Minibinder swaps against a stage 0 sporulation protein A homolog

The target is the stage 0 sporulation protein A homolog from Lachnospiraceae.

Target sequence: MTVLVIGICDSDTAVRVMLADFIKRYKSETGLAVQVLAYDNGEKLLQHYSFEMDLIFLEISFAKMSGIEIAKGIRKVDNKVGIVFLTTLLNHVLEAYEVRADNYLIKPLKYSRFLKEVEEARARKGQNRFFIEANANGIYKIYTQSIRFIETQEHNTRIHTESDSIVSYKRMKDHEAVLYEPYFVRCHAGYIVNLLFFEKQEANHMILMSNGPASGEIIPVSRHRRAAVLERIRQLFP

Starting binder sequence: DAVEELKKNYLKDLKEYQKFLKGQEDTEEVISLKEQTRIFIEKLENGELKINRLGGVSILLYQLESFAKRAAKQ

The two are predicted to dock like this:
Amino acid sequence: MTVLVIGICDSDTAVRVMLADFIKRYKSETGLAVQVLAYDNGEKLLQHYSFEMDLIFLEISFAKMSGIEIAKGIRKVDNKVGIVFLTTLLNHVLEAYEVRADNYLIKPLKYSRFLKEVEEARARKGQNRFFIEANANGIYKIYTQSIRFIETQEHNTRIHTESDSIVSYKRMKDHEAVLYEPYFVRCHAGYIVNLLFFEKQEANHMILMSNGPASGEIIPVSRHRRAAVLERIRQLFP
Amino acid sequence: DAVEELKKNYLKDLKEYQKFLKGQEDTEEVISLKEQTRIFIEKLENGELKINRLGGVSILLYQLESFAKRAAKQ
């Protein structure tokens, strides 16, 4: 059982205390492990930012930084961490939607609503493994289930996720070793594919499901790997 | 290694933004950006940021880029 990590960013001490008490109650009632990371302003959240956070309760109104702008920054490095805005303000709901916030909640927060948010974050955490990828352009929290495929790119590789493509300095063999889930298959010397996105197999390639409005990718399958790839598909989708 | 290369690139970019910010009017936003930039430069130079903490630098750089684009429109 992994520890759920909850961030709290709110300048109001009473709110931080209330949320800490809600978490203490949740731990007592469920016996589940929770770690709390609490900050009284956006600058401290930024200074101590942790990829381990699974859910962030975030106020919008701070003296120097908007919670909306903080959330936009977070989405540049992590597209899936739970963000719940908890605020008295009514006028930022569309912006919250645009940053893919999980919810926009008006203070005061009741325990029953808090519990719903925590249980949803725990369910997401139980489904997703992640790793941290760094390159010359940045640092990214990559969830293994979000990887559609990986391809060679000169002497590097490129990780294609549902939302981004990210250069990796790892080689294909290194990715293969780390991506041990049964739905990853090295289908070609230059490709690893996530079969959760599989659409159909043709003679020398496979086609992945659409990615939002974009048509699915066409991924080559090596002749000598075809039988193994087809067997894996059969095992996953009987 | 990719992490040390990234730290060097982050430090370079932060120092360029630090120079840029010195030319800006000291609004609340600019004051906050200056302070955060100073803090992260110090932490990077002192080797105080582990890989798990580098996300904060990336977030700050996004905010600096956003500010610079807005300032350029004026």

No affinity measurements stand behind these designs; structures and outcomes alike are predictions.

With I39L, binding is expected to fall sharply relative to the starting design, which remains the running best. Binder I39, in helix 2, only grazes target Q47, yet the variant has no reliable placement on the target. So light a contact does not explain the loss.

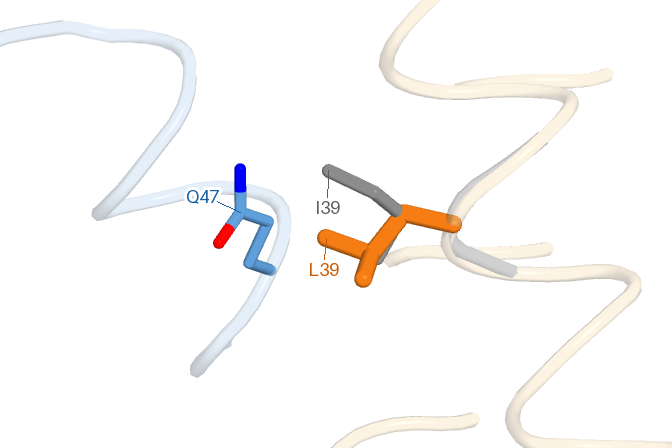
I39L overlaid on the earlier pose near target Q47, with the old side chain gray, the new one orange and target residues blue. The close-ups each come from a single predicted structure, whose polar contacts are dashed; the discussion ignores those that don't recur across predictions.

With I51L+L60V, the complex seems about as tightly bound in the prediction, and neither swap is kept. In binder helix 3, I51 rests against target I132, while L51 also reaches I139. Binder L60 has no steady partner, whereas V60 meets target L46. The added hydrophobic contacts bring no evident net benefit.

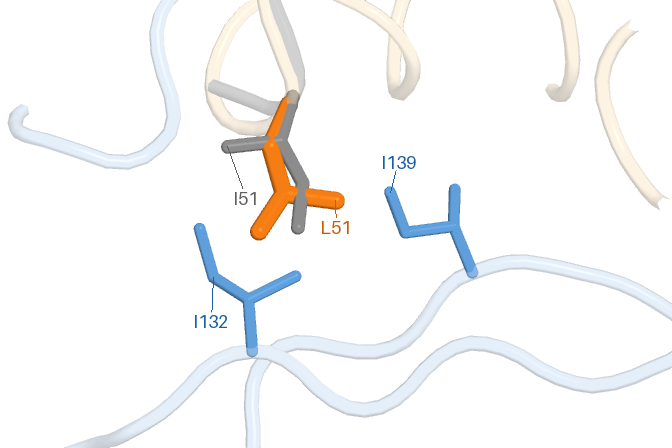
I51L beside target I132 and I139.

The binder is altered by E28P+G56N, and its predicted grip loosens greatly. Binder E28 in helix 2 brushes target K64, and G56 in helix 3 brushes target L46 and Y49; the variant cannot be placed with confidence. Proline may disturb its helix, or asparagine may crowd the target, but the two effects cannot be separated.

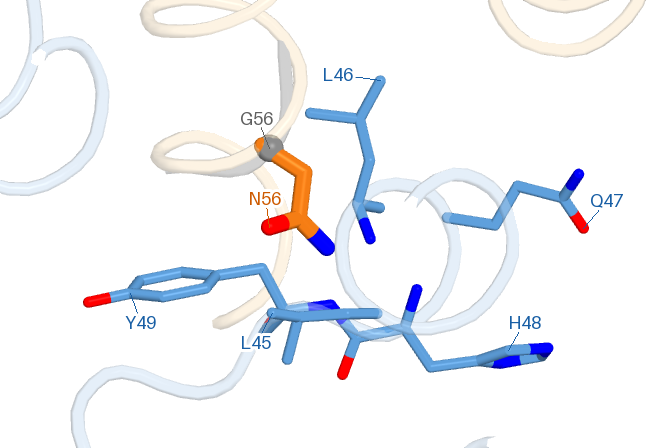
G56N overlaid on the earlier pose, with target L45, L46, Q47, H48 and Y49.

The sequence containing I59V is predicted to bind far more loosely. Binder I59, in helix 3, nestles among target L46, Y49, G73, I74 and V77, and with valine no dependable complex emerges. Being one carbon smaller, valine probably underfills this hydrophobic patch.

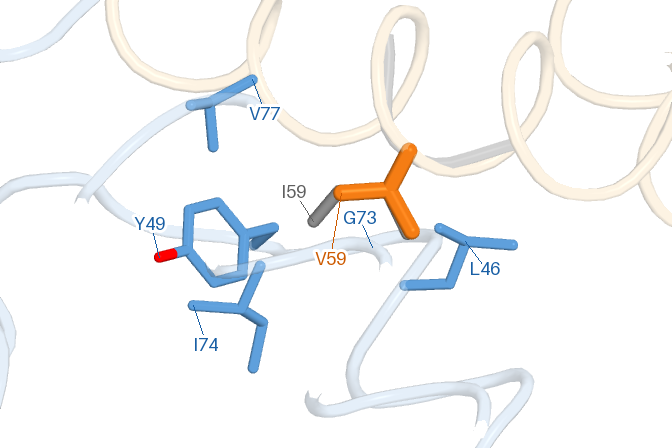
I59V overlaid on the earlier pose, with target L46, Y49, G73, I74 and V77.

The I51E mutant is expected to bind much as the running best does, and is set aside. Glutamate lies against target I132 just as isoleucine does, although binder I59 loses contact with target V77. Tolerance of a charge suggests that position 51 is partly exposed to solvent.

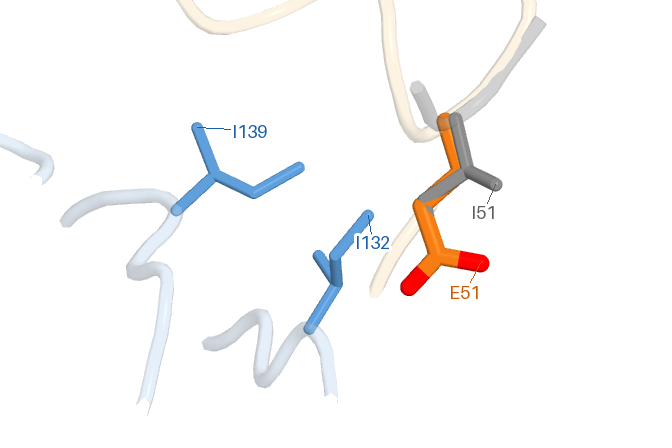
I51E beside target I132 and I139.

Once Q36N is introduced, binding is expected to increase, and this design becomes the running best. In helix 2, binder Q36 lies against target E43 and Q47 and hydrogen-bonds to Q47. N36 keeps that bond and adds one to the E43 backbone, so the shorter amide appears to fit this polar site better. Elsewhere, binder S32 gains packing against target E43, while binder I59 loses target V77.

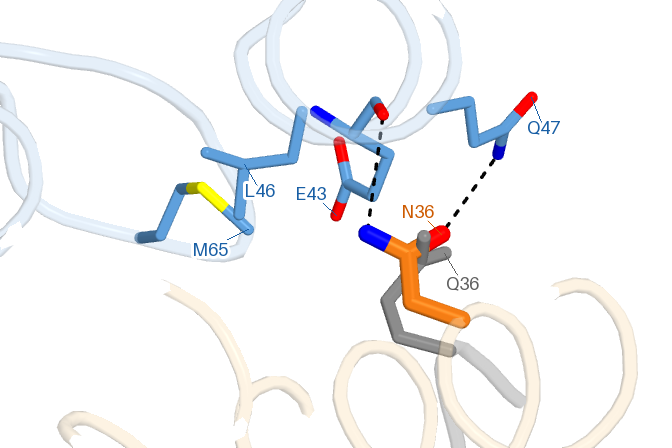
Q36N among target E43, L46, Q47 and M65.

With N52K, the modelled complex seems much more loosely bound than the Q36N design. Binder N52, in helix 3, shares a backbone-to-backbone hydrogen bond with target F51, and the lysine variant finds no convincing position. Lysine has the same backbone groups, so its length or charge presumably upsets the approach to this target loop.

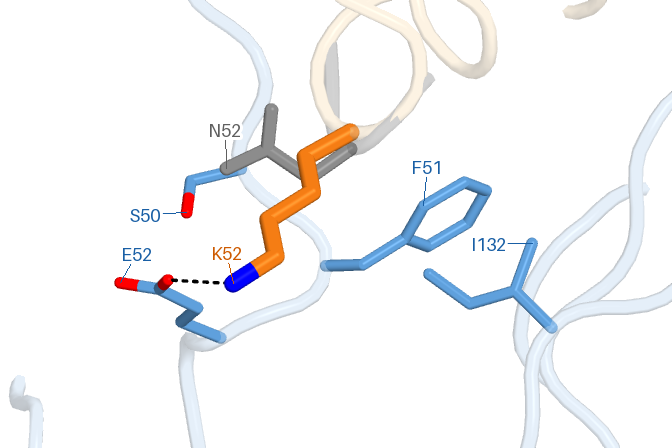
N52K near target S50, F51, E52 and I132.

The swap S58E greatly weakens the binder's predicted grip. Binder S58, in helix 3, sits just within reach of target V77 and I139, and with glutamate the binding arrangement becomes uncertain. A larger, charged group is plausibly hard to accommodate beside these nonpolar residues.

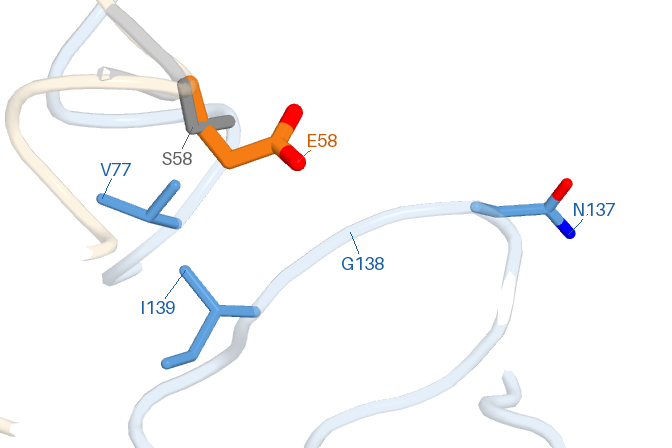
S58E overlaid on the earlier pose, with target V77, N137, G138 and I139.

The sequence containing N9L+Y62W is computed to bind more loosely, and is dropped. In binder helix 1, L9 packs against target A136, which N9 only skims. In helix 3, W62 covers target K72, G73 and K76 as tyrosine does, and binder I59 regains target V77. These contacts do not account for the decline, and neither swap can be blamed alone.

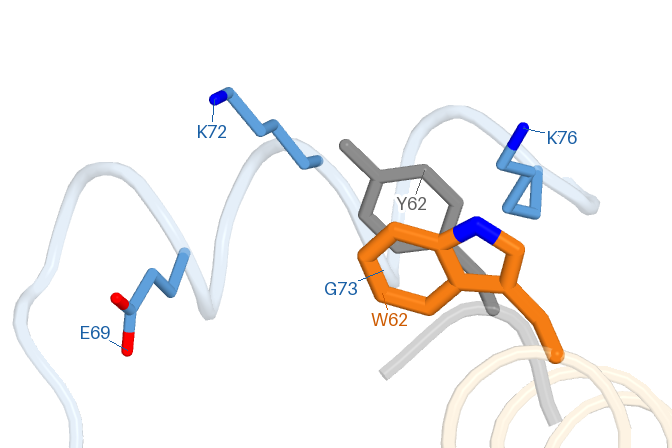
Y62W beside target E69, K72, G73 and K76.

The R53Q+L60H mutant is predicted to bind far more avidly than the running best, and both helix 3 swaps are carried forward with Q36N. Binder R53 hydrogen-bonds to the backbone of target H48, whereas Q53 merely brushes target Y49. Binder H60 lightly meets target L46, where L60 has no lasting contact. Meanwhile, binder N52 gains a hydrogen bond to the backbone of target F51, and binder I59 recovers target V77. The helix may therefore sit better overall, though the share due to each swap is unknown.

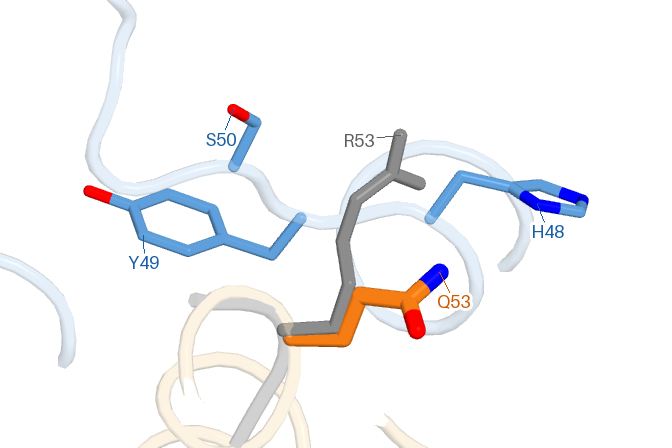
R53Q near target H48, Y49 and S50.

For the G56Y+S66A variant, binding is expected to drop steeply relative to the new running best. In binder helix 3, G56 grazes target L46 and Y49, and S66 grazes target E69; after the swaps, no trustworthy placement remains. Both designs that enlarge G56 fare badly, which suggests there is little room, although each carries a second swap.

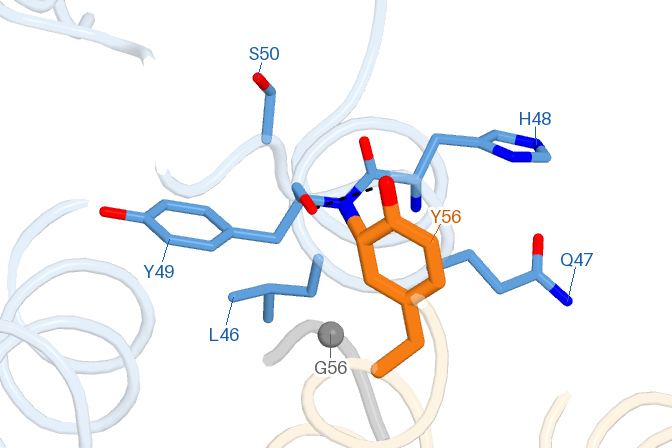
G56Y beside target L46, Q47, H48, Y49 and S50.

With Y62F, the computed complex seems about as tightly bound, and tyrosine stays. Either ring on the binder lies across target K72, G73 and K76, implying that the hydroxyl contributes little.

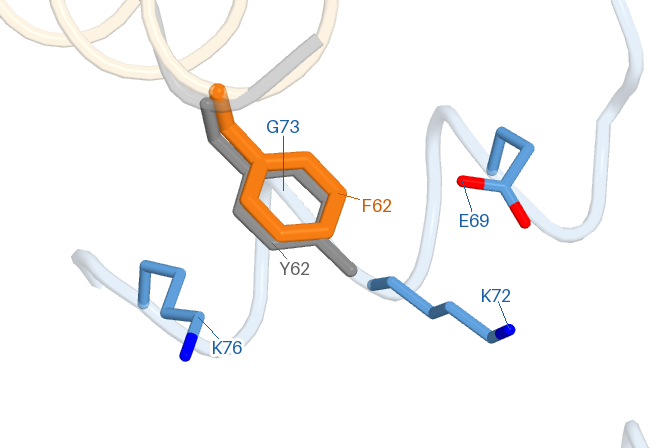
Y62F beside target E69, K72, G73 and K76.

The binder is altered by N9R, which leaves its predicted grip roughly as it was. Binder R9 hydrogen-bonds to the backbone of target A136, a residue N9 hardly reaches. The cost of ordering a long, flexible side chain may offset the bond, and the swap is not kept.

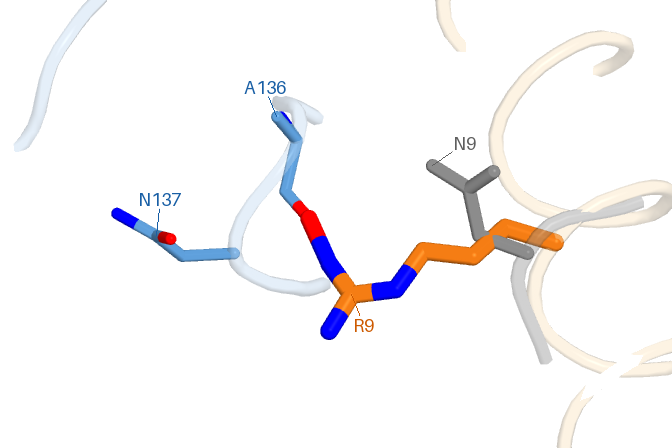
N9R near target A136 and N137.

The sequence containing S58V is predicted to bind more loosely than the running best. Binder V58 presses against target V77, whereas serine makes only glancing contact with V77 and I139. Since both valine and glutamate lose ground, size may matter here more than hydrophobicity.

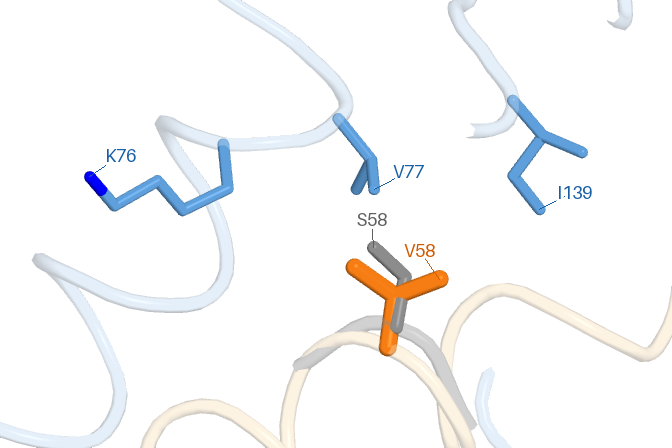
S58V beside target K76, V77 and I139.

The G55A mutant is expected to bind more avidly than the running best, and replaces it. In helix 3, binder G55 skims target Y49, F51, V77 and I139, while A55 settles against Y49 and F51. The methyl group probably fills a small gap by these rings and may also steady the helix. Binder E5 gains contact with target A136 and a hydrogen bond to Y169, and binder N52 packs against target S50. In exchange, binder I39 and K43 lose their contacts with target Q47, and binder I51 leaves target I132.

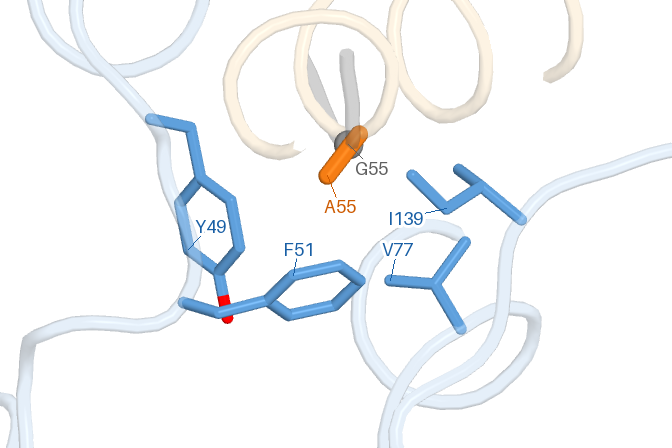
G55A among target Y49, F51, V77 and I139.

The best design overall carries Q36N+R53Q+G55A+L60H. Its interface is modelled with confidence, and it is predicted to bind far better than the start.

Final binder sequence: DAVEELKKNYLKDLKEYQKFLKGQEDTEEVISLKENTRIFIEKLENGELKINQLAGVSIHLYQLESFAKRAAKQ

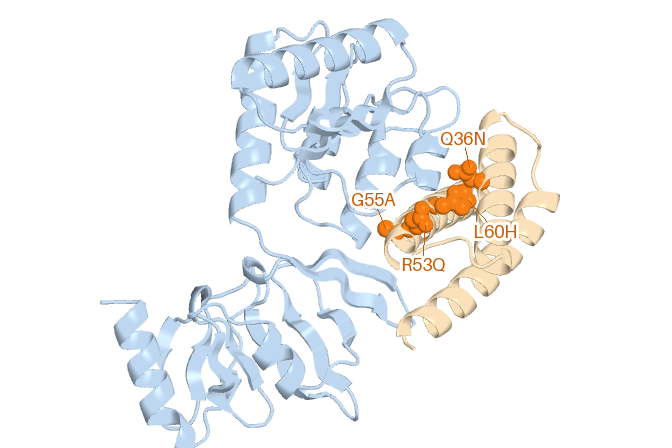
The final complex, with the target pale blue, the binder pale orange and side chains that differ from the start as orange spheres.

The predictions favor a closely fitted binder helix 3: isoleucine at 59 for the hydrophobic patch around target L46, Y49 and I74, alanine at 55 against target Y49 and F51, and tyrosine or phenylalanine at 62 over target K72, G73 and K76. They also favor asparagine at binder 36, bonding to target E43 and Q47, asparagine at 52 beside target S50 and F51, and binder Q53 and H60 as a pair. Binder helix 1 adds contacts with target A136 to I139 and Y169, while binder positions 9 and 51 allow some variety. The binder changes to avoid are valine at 59, leucine at 39, lysine at 52, larger residues at 58 and, less certainly, anything bigger than glycine at 56.